Reshaping a nanobody against ribosomal protein uL23

The surface this nanobody covers is a patchwork of helix, strand and loop, with charged side chains lying beside hydrophobic ones. It belongs to uL23, a protein of the large ribosomal subunit from Pelotomaculum thermopropionicum.

The target sequence is MKDPRDILRKPVVTEKSTSLLQDNKYTFIVDPRANKTEIKEAVEKIFKVKVEKVNTMRVKGRIKRVRNIPGKTPDYKKAIVKLRQGDKIELFEGM

The starting nanobody is EVQLVESGGGLVQPGGSLTLSCAASGFTVSSYLMAWYRQAPGKKRELVAGIYFSGFTEYMDSVKGRFTISRDNAKNSVYLQMNSLRAEDTAVYYCARGNEKLILSLRSVISWGQGTLVTVSS

Modelled complex:
């Protein structure tokens, strides 16, 4: 598991995840097979920051229709990553 | 040499549909954040939709449910399917290559296409 871009799939930007930015915490969708160490290393390599803590959680898939047949999207792994004081990631600017 | 060539713009009635295409050369689209931006006269260029190299997507709120970004790696192309078009969707639409990070922002764009005009008018 070596490419950070295979580990970090996208940032999560919601009201909840945005409020966590006050605590220097950033939320990502990650590869379900990735462990906390791999996630830490990926964030540090991509963003050139130091990670203090990684928490992970499983997120249930959502119901959607495929060809008018109800289905469920796959479950995802979400990671909340706390950066060392003074480090930040610029995930978002005004649209 | 990196090039992004948009096509598919035109005049369409409200409620209509268009498909924009972005043919890329000089790089592999799946290795970068790819996005569509738009700019109406007198307004700032704004993100419409983006696709991460993982395949996950993001959309501006006003186009969610109406627009779909997609990528065809075999054709090295990115598409924007626009349905239920409204007058406020009138703008020049730009294909954009983002940097190698997970950031959808104007400052992270490293290549732009020339733009294709979409006009929604009855």
């Amino acid at each position: 598991m070596k490419d950070p871009r295979d580990i970090l799939r996208k940032p999560v930007v919601t009201e909840k995840s945005t409020s966590l930015l006050q605590d220097n915490k950033y939320t990502f969708i990650v590869d379900p097979r990735a462990n906390k160490t791999e996630i830490k290393e990926a964030v540090e390599k991509i963003f050139k920051v130091k990670v203090e803590k990684v928490n992970t959680m499983r997120v249930k898939g959502r119901i959607k229709r495929v060809r008018n047949i109800p289905g469920k999207t796959p479950d995802y792994k979400k990671a909340i990553v706390k950066l060392r004081q003074g480090d930040k990631i610029e995930l978002f600017e005004g649209m | 040499e990196v090039q992004l060539v948009e096509s598919g713009g035109g005049l369409v009635q409200p409620g209509g549909s268009l498909t924009l295409s972005c043919a890329a050369s000089g790089f592999t689209v799946s290795s970068y954040l790819m996005a569509w931006y738009r700019q109406a006269p007198g307004k700032k260029r704004e993100l419409v939709a983006g696709i991460y190299f993982s395949g996950f997507t993001e959309y501006m709120d006003s186009v969610k449910g109406r627009f779909t970004i997609s990528r065809d790696n075999a054709k090295n192309s990115v598409y924007l399917q626009m349905n239920s078009l409204r007058a406020e969707d009138t703008a020049v639409y730009y294909c954009a290559r983002g940097n190698e990070k997970l950031i959808l922002s104007l400052r992270s764009v490293i290549s732009w296409g020339q733009g294709t005009l979409v006009t929604v008018s009855s």

Nothing here is measured in a lab: both the structures and the effect of each mutation are computer predictions. Residues are numbered sequentially along each chain, with no antibody numbering scheme, and CDR1, CDR2 and CDR3 are the nanobody's variable loops. Each mutant is compared with the parent sequence, meaning the best design up to that point.

Changing serine 31 to aspartate, in CDR1, is expected to make little difference. The starting nanobody cannot be placed reliably on the target. In the mutant, Asp31 forms a salt bridge with the target's Arg5 and hydrogen bonds to it through its own backbone. The charges match, but a plausible contact does not by itself make a better design, and Ser31 stays.

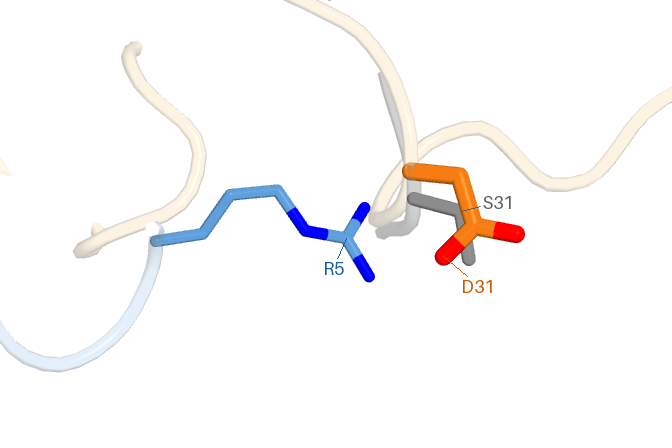
Serine 31 to aspartate beside the target's Arg5, with the old side chain in gray, the new one in orange and target residues in blue. The close-ups each come from a single predicted structure, whose polar contacts are dashed; only those that persist from model to model count as bonds in the text.

In CDR2, phenylalanine 53 to arginine is expected to help. Where the parent sequence has no dependable placement, the mutant sets Arg53 against the target's Arg5 and forms a salt bridge with neighboring Asp6. Bringing positive charges together looks awkward, but arginines can stack their flat ends, and the aspartate probably offsets the repulsion. This mutant becomes the parent sequence.

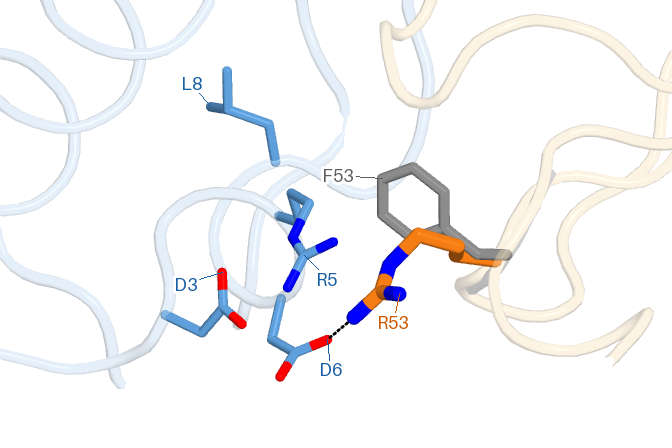
Phenylalanine 53 to arginine, with the target's Asp3, Arg5, Asp6 and Leu8.

Glutamate 58 to methionine, also in CDR2, is expected to hurt badly. Glu58 makes a salt bridge with the target's Lys10, which uncharged methionine cannot do, and the mutant has no convincing position on the target. That charge pair seems to help anchor the loop, so Glu58 is kept.

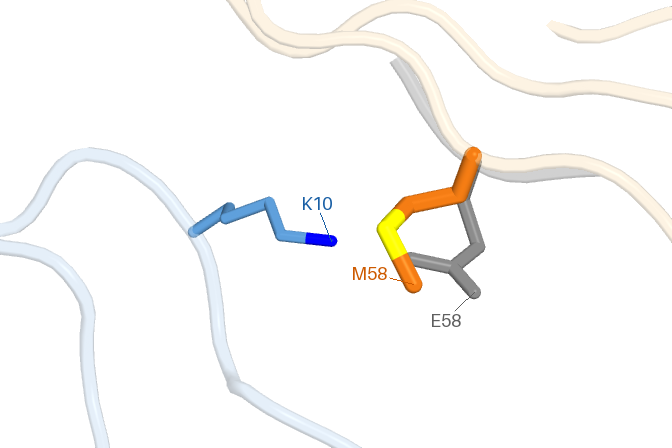
Glutamate 58 to methionine, overlaid on the parent's pose beside the target's Lys10.

Over in CDR3, leucine 102 to phenylalanine is expected to hurt. The leucine nestles against the target's hydrophobic Leu8, Phe28 and Phe47. The ring keeps Leu8 and Phe47 but trades Phe28 for Arg9, Lys10 and Pro11, while the nanobody's Ile103 comes away from the target's Phe47. The extra bulk may push the loop out of place, and the leucine stays.

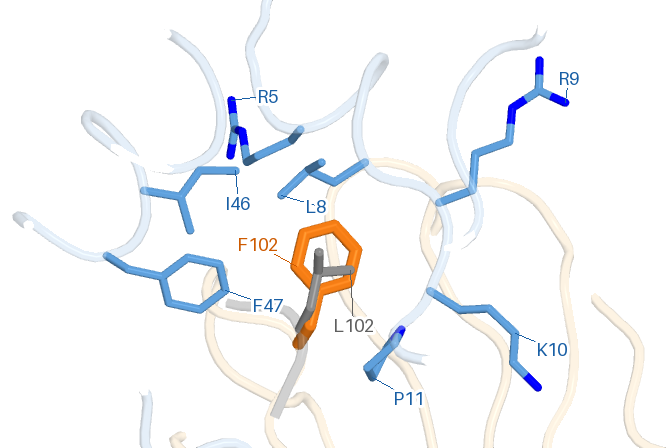
Leucine 102 to phenylalanine among target residues including Leu8, Arg9, Lys10, Pro11 and Phe47.

No real change is expected from arginine 107 to asparagine. This CDR3 arginine forms a salt bridge with the target's Glu90, whereas asparagine only grazes the target's Glu93. Unlike the salt bridge at position 58, this one appears dispensable. With nothing gained, the parent sequence stands.

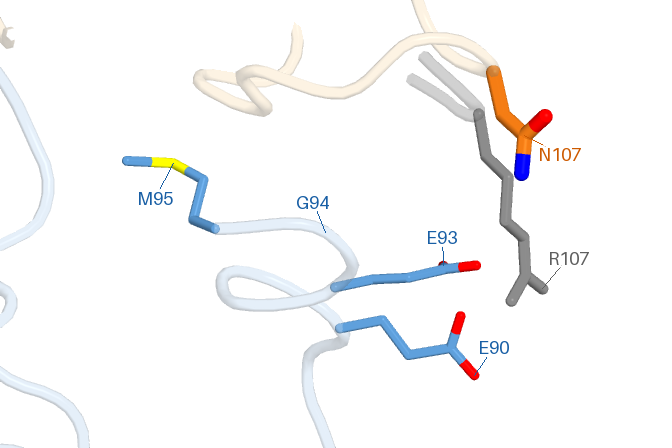
Arginine 107 to asparagine near the target's Glu90, Glu93, Gly94 and Met95.

Mutating serine 105 to phenylalanine in CDR3 is expected to hurt. The serine rests against the target's Glu93, while the ring lies against the target's Leu91 and Phe92. Pairing hydrophobic groups usually looks attractive, so the contacts do not explain this result. Ser105 remains.

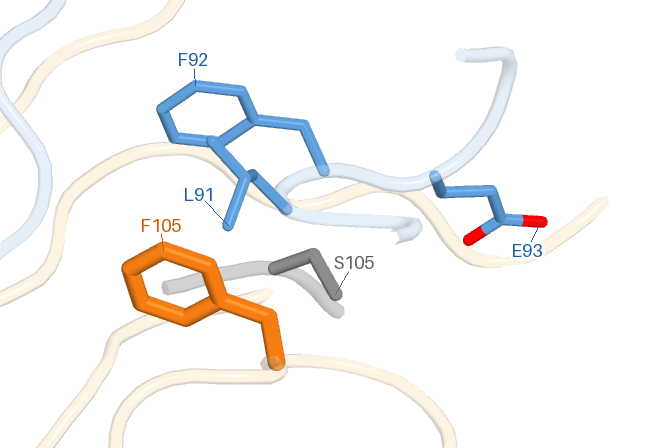
Serine 105 to phenylalanine, with the target's Leu91, Phe92 and Glu93.

Arginine 107 to phenylalanine is expected to hurt. The salt bridge to the target's Glu90 goes, and the nanobody's placement becomes uncertain. Since asparagine gives up the same bridge harmlessly, the likelier problem is a large, oily ring beside an acidic stretch of the target. The mutation is dropped.

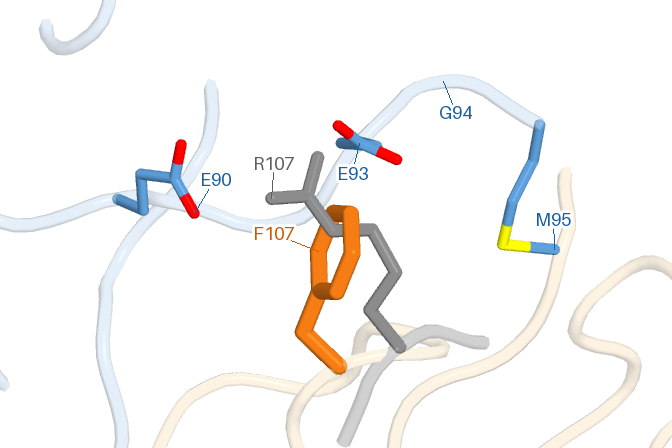
Arginine 107 to phenylalanine near the target's Glu90, Glu93, Gly94 and Met95.

Next door, leucine 106 to histidine is expected to be roughly neutral. Leucine just brushes the target's Glu93, whereas histidine presses against it and adds a hydrogen bond. Meanwhile the nanobody's Ile103 loses touch with the target's Phe47, so gain and loss may cancel. Leu106 is retained.

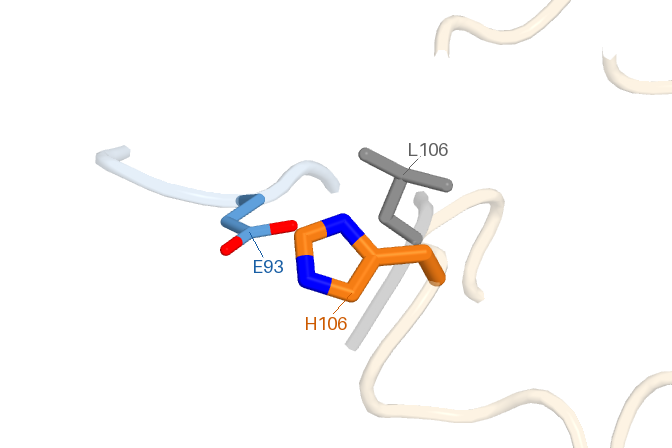
Leucine 106 to histidine beside the target's Glu93.

Back in CDR2, serine 54 to glutamine is expected to hurt. Ser54 sits against the target's Arg9 and hydrogen bonds to its backbone, but the mutant finds no reliable placement. Glutamine can form hydrogen bonds too, yet it is probably too long for such a close approach. The serine stays.

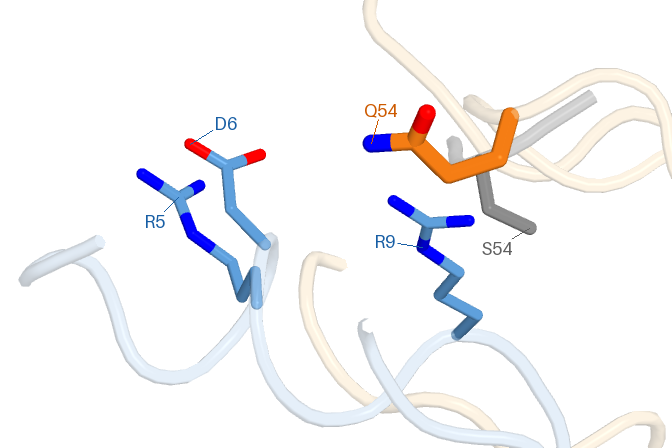
Serine 54 to glutamine, with the target's Arg5, Asp6 and Arg9.

Lysine 101 to proline, in CDR3, is expected to help a great deal. The lysine makes only glancing contact with the target's Ile46, while proline settles against the target's Arg5. The gain comes even though the nanobody's Glu100 loses its salt bridge to that arginine. Proline restricts the backbone and may hold the loop in a suitable shape, and removing a positive charge near Arg5 could also contribute. Pro101 joins Arg53 in the parent sequence.

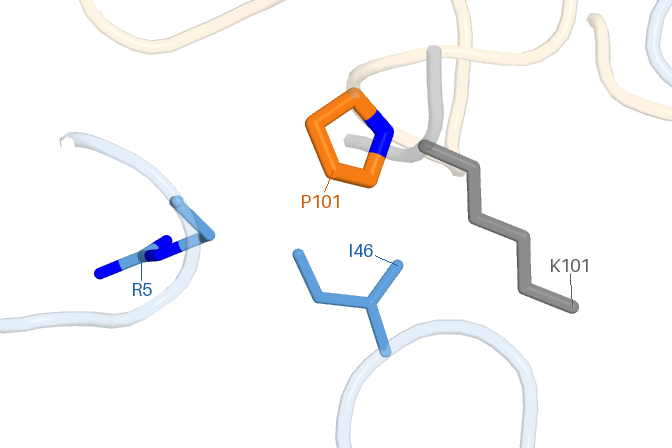
Lysine 101 to proline, with the target's Arg5 and Ile46.

Shortening CDR3's leucine 104 to valine is expected to hurt. Either residue makes a backbone-to-backbone hydrogen bond with the target's Leu91 and leans on its Phe92. The mutant even gains contacts, from the nanobody's Leu102 to the target's Lys10 and Pro11, and from its Ile103 to the target's Leu91. None of this accounts for the setback, a reminder that touching more of the target is no guarantee. Leu104 is kept.

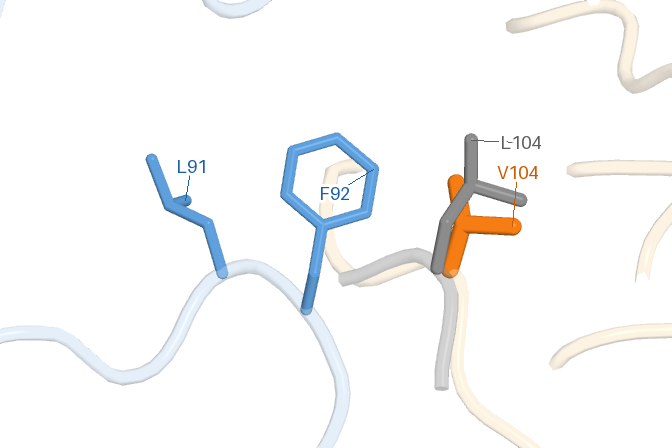
Leucine 104 to valine beside the target's Leu91 and Phe92.

Changing glutamate 100 to asparagine is expected to help. With proline beside it, this CDR3 glutamate no longer has a steady partner. Asparagine hydrogen bonds to the backbone of the target's Ile46, and the nanobody's Leu102 now reaches that residue too. An amide can donate a hydrogen bond where a charged carboxylate cannot, which may be why it suits this spot. Asn100 is carried forward into the parent sequence.

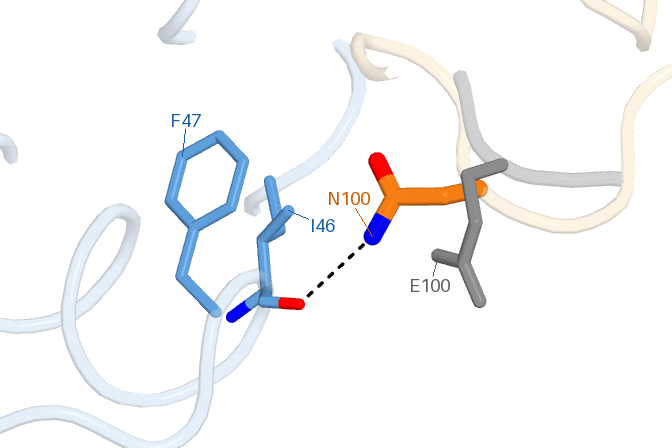
Glutamate 100 to asparagine, with the target's Ile46 and Phe47.

Serine 54 to proline is expected to hurt. Proline still touches the target's Arg9 but loses the hydrogen bond to its backbone. The nanobody's Arg53 gains a hydrogen bond to the backbone of the target's Arg5, but its Phe56, Thr57 and Pro101 lose their respective links to the target's Ile29, Lys10 and Ile46. Together with the glutamine mutant, this suggests that a small hydroxyl side chain suits position 54, and the serine stays.

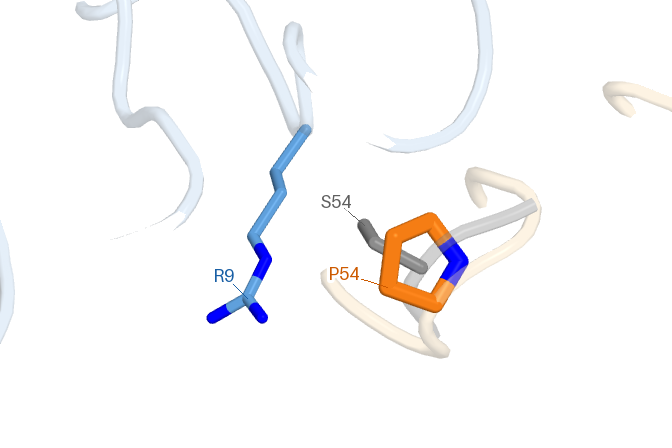
Serine 54 to proline beside the target's Arg9.

Turning proline 101 to tryptophan is expected to hurt severely. In the current parent sequence, proline contacts the target's Arg5 and Ile46, and so does tryptophan. Around it, however, the nanobody's Thr57 and Asn100 lose their hydrogen bonds to the target's Lys10 and Ile46. The nanobody's Leu102 swaps the target's Ile46 for Phe28, and its Ile103 picks up the target's Leu91. Proline fares far better than both lysine and tryptophan, which points to its compactness or rigidity, and it is retained.

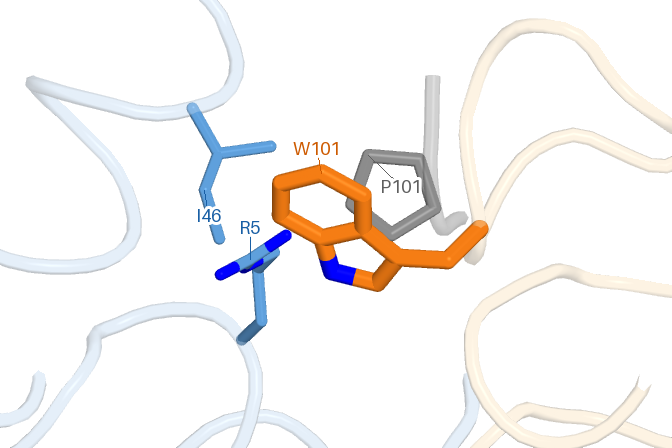
Proline 101 to tryptophan, with the target's Arg5 and Ile46.

In CDR2, phenylalanine 56 to lysine is expected to hurt a great deal. The ring lies across the target's Arg9, Lys10 and Ile29, and with lysine there the complex can no longer be modelled with confidence. The mutation removes a broad nonpolar surface and brings a positive charge to a positive patch, either of which could be responsible. Phe56 remains.

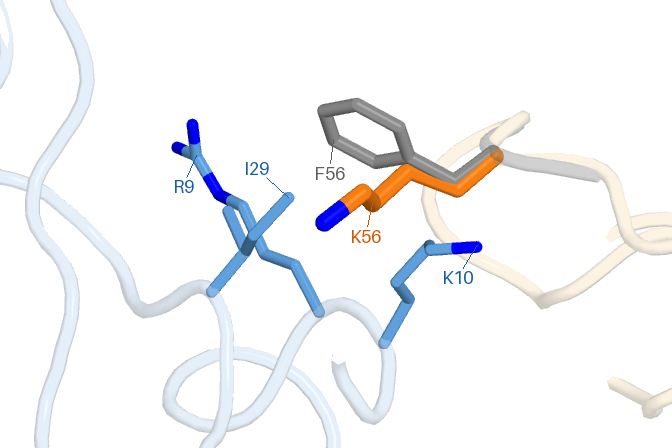
Phenylalanine 56 to lysine, overlaid on the parent's pose with the target's Arg9, Lys10 and Ile29.

Isoleucine 103 to tyrosine, in CDR3, is expected to hurt badly. Isoleucine rests on the target's Phe47, whereas tyrosine lies against its Glu90, Leu91 and Phe92. The nanobody's Leu102 gains contact with the target's Pro11 and Phe28, but hydrogen bonds disappear from the nanobody's Thr57, Asn100 and Leu104 to the target's Lys10, Ile46 and Leu91, respectively. The larger ring apparently unsettles both loops, and the mutation is dropped.

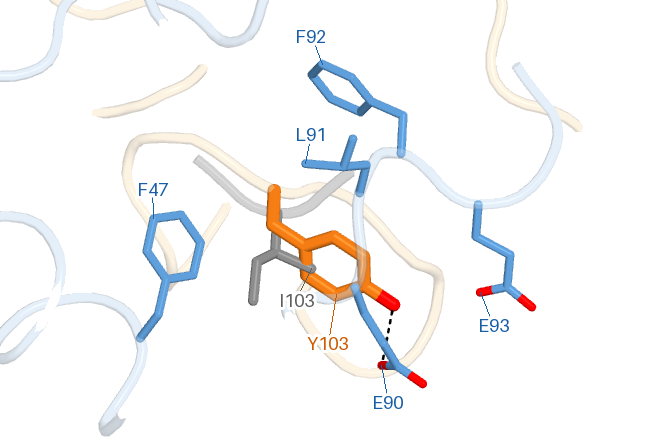
Isoleucine 103 to tyrosine, with the target's Phe47, Glu90, Leu91, Phe92 and Glu93.

The best design overall combines phenylalanine 53 to arginine, glutamate 100 to asparagine and lysine 101 to proline. It is predicted to be far better than the starting nanobody, and its interface is modelled with confidence.

Its sequence is EVQLVESGGGLVQPGGSLTLSCAASGFTVSSYLMAWYRQAPGKKRELVAGIYRSGFTEYMDSVKGRFTISRDNAKNSVYLQMNSLRAEDTAVYYCARGNNPLILSLRSVISWGQGTLVTVSS

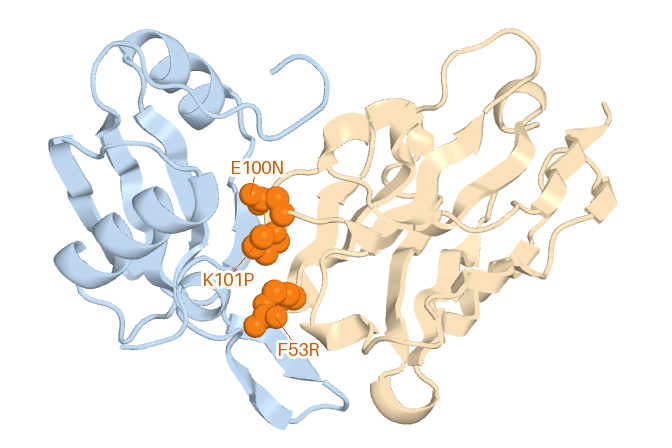
The whole final complex, with the target in pale blue, the nanobody in pale orange and the side chains that differ from the start as orange spheres.

Against this face of uL23, the predictions favor an interface shared between CDR2 and CDR3. In CDR2, they favor arginine at 53 for the target's Asp6, a small serine at 54 for the backbone of its Arg9, phenylalanine at 56 across its Arg9, Lys10 and Ile29, and glutamate at 58 for its Lys10. In CDR3, they favor a neutral amide at 100 for the backbone of the target's Ile46 and a compact proline at 101 against its Arg5 and Ile46. Leucine, isoleucine and leucine at 102 to 104 then cover the target's Leu8, Ile46, Phe47 and Phe92, with a backbone hydrogen bond to its Leu91.

The nanobody's positions 31, 106 and 107 appear to tolerate the polar replacements tried. The predictions argue against removing the acid at 58, putting lysine at 56, replacing the serine at 54 or trimming 104 to valine. They also consistently disfavor new large aromatic side chains in CDR3: phenylalanine, tyrosine or tryptophan is expected to hurt wherever one is tried, at 101, 102, 103, 105 and 107.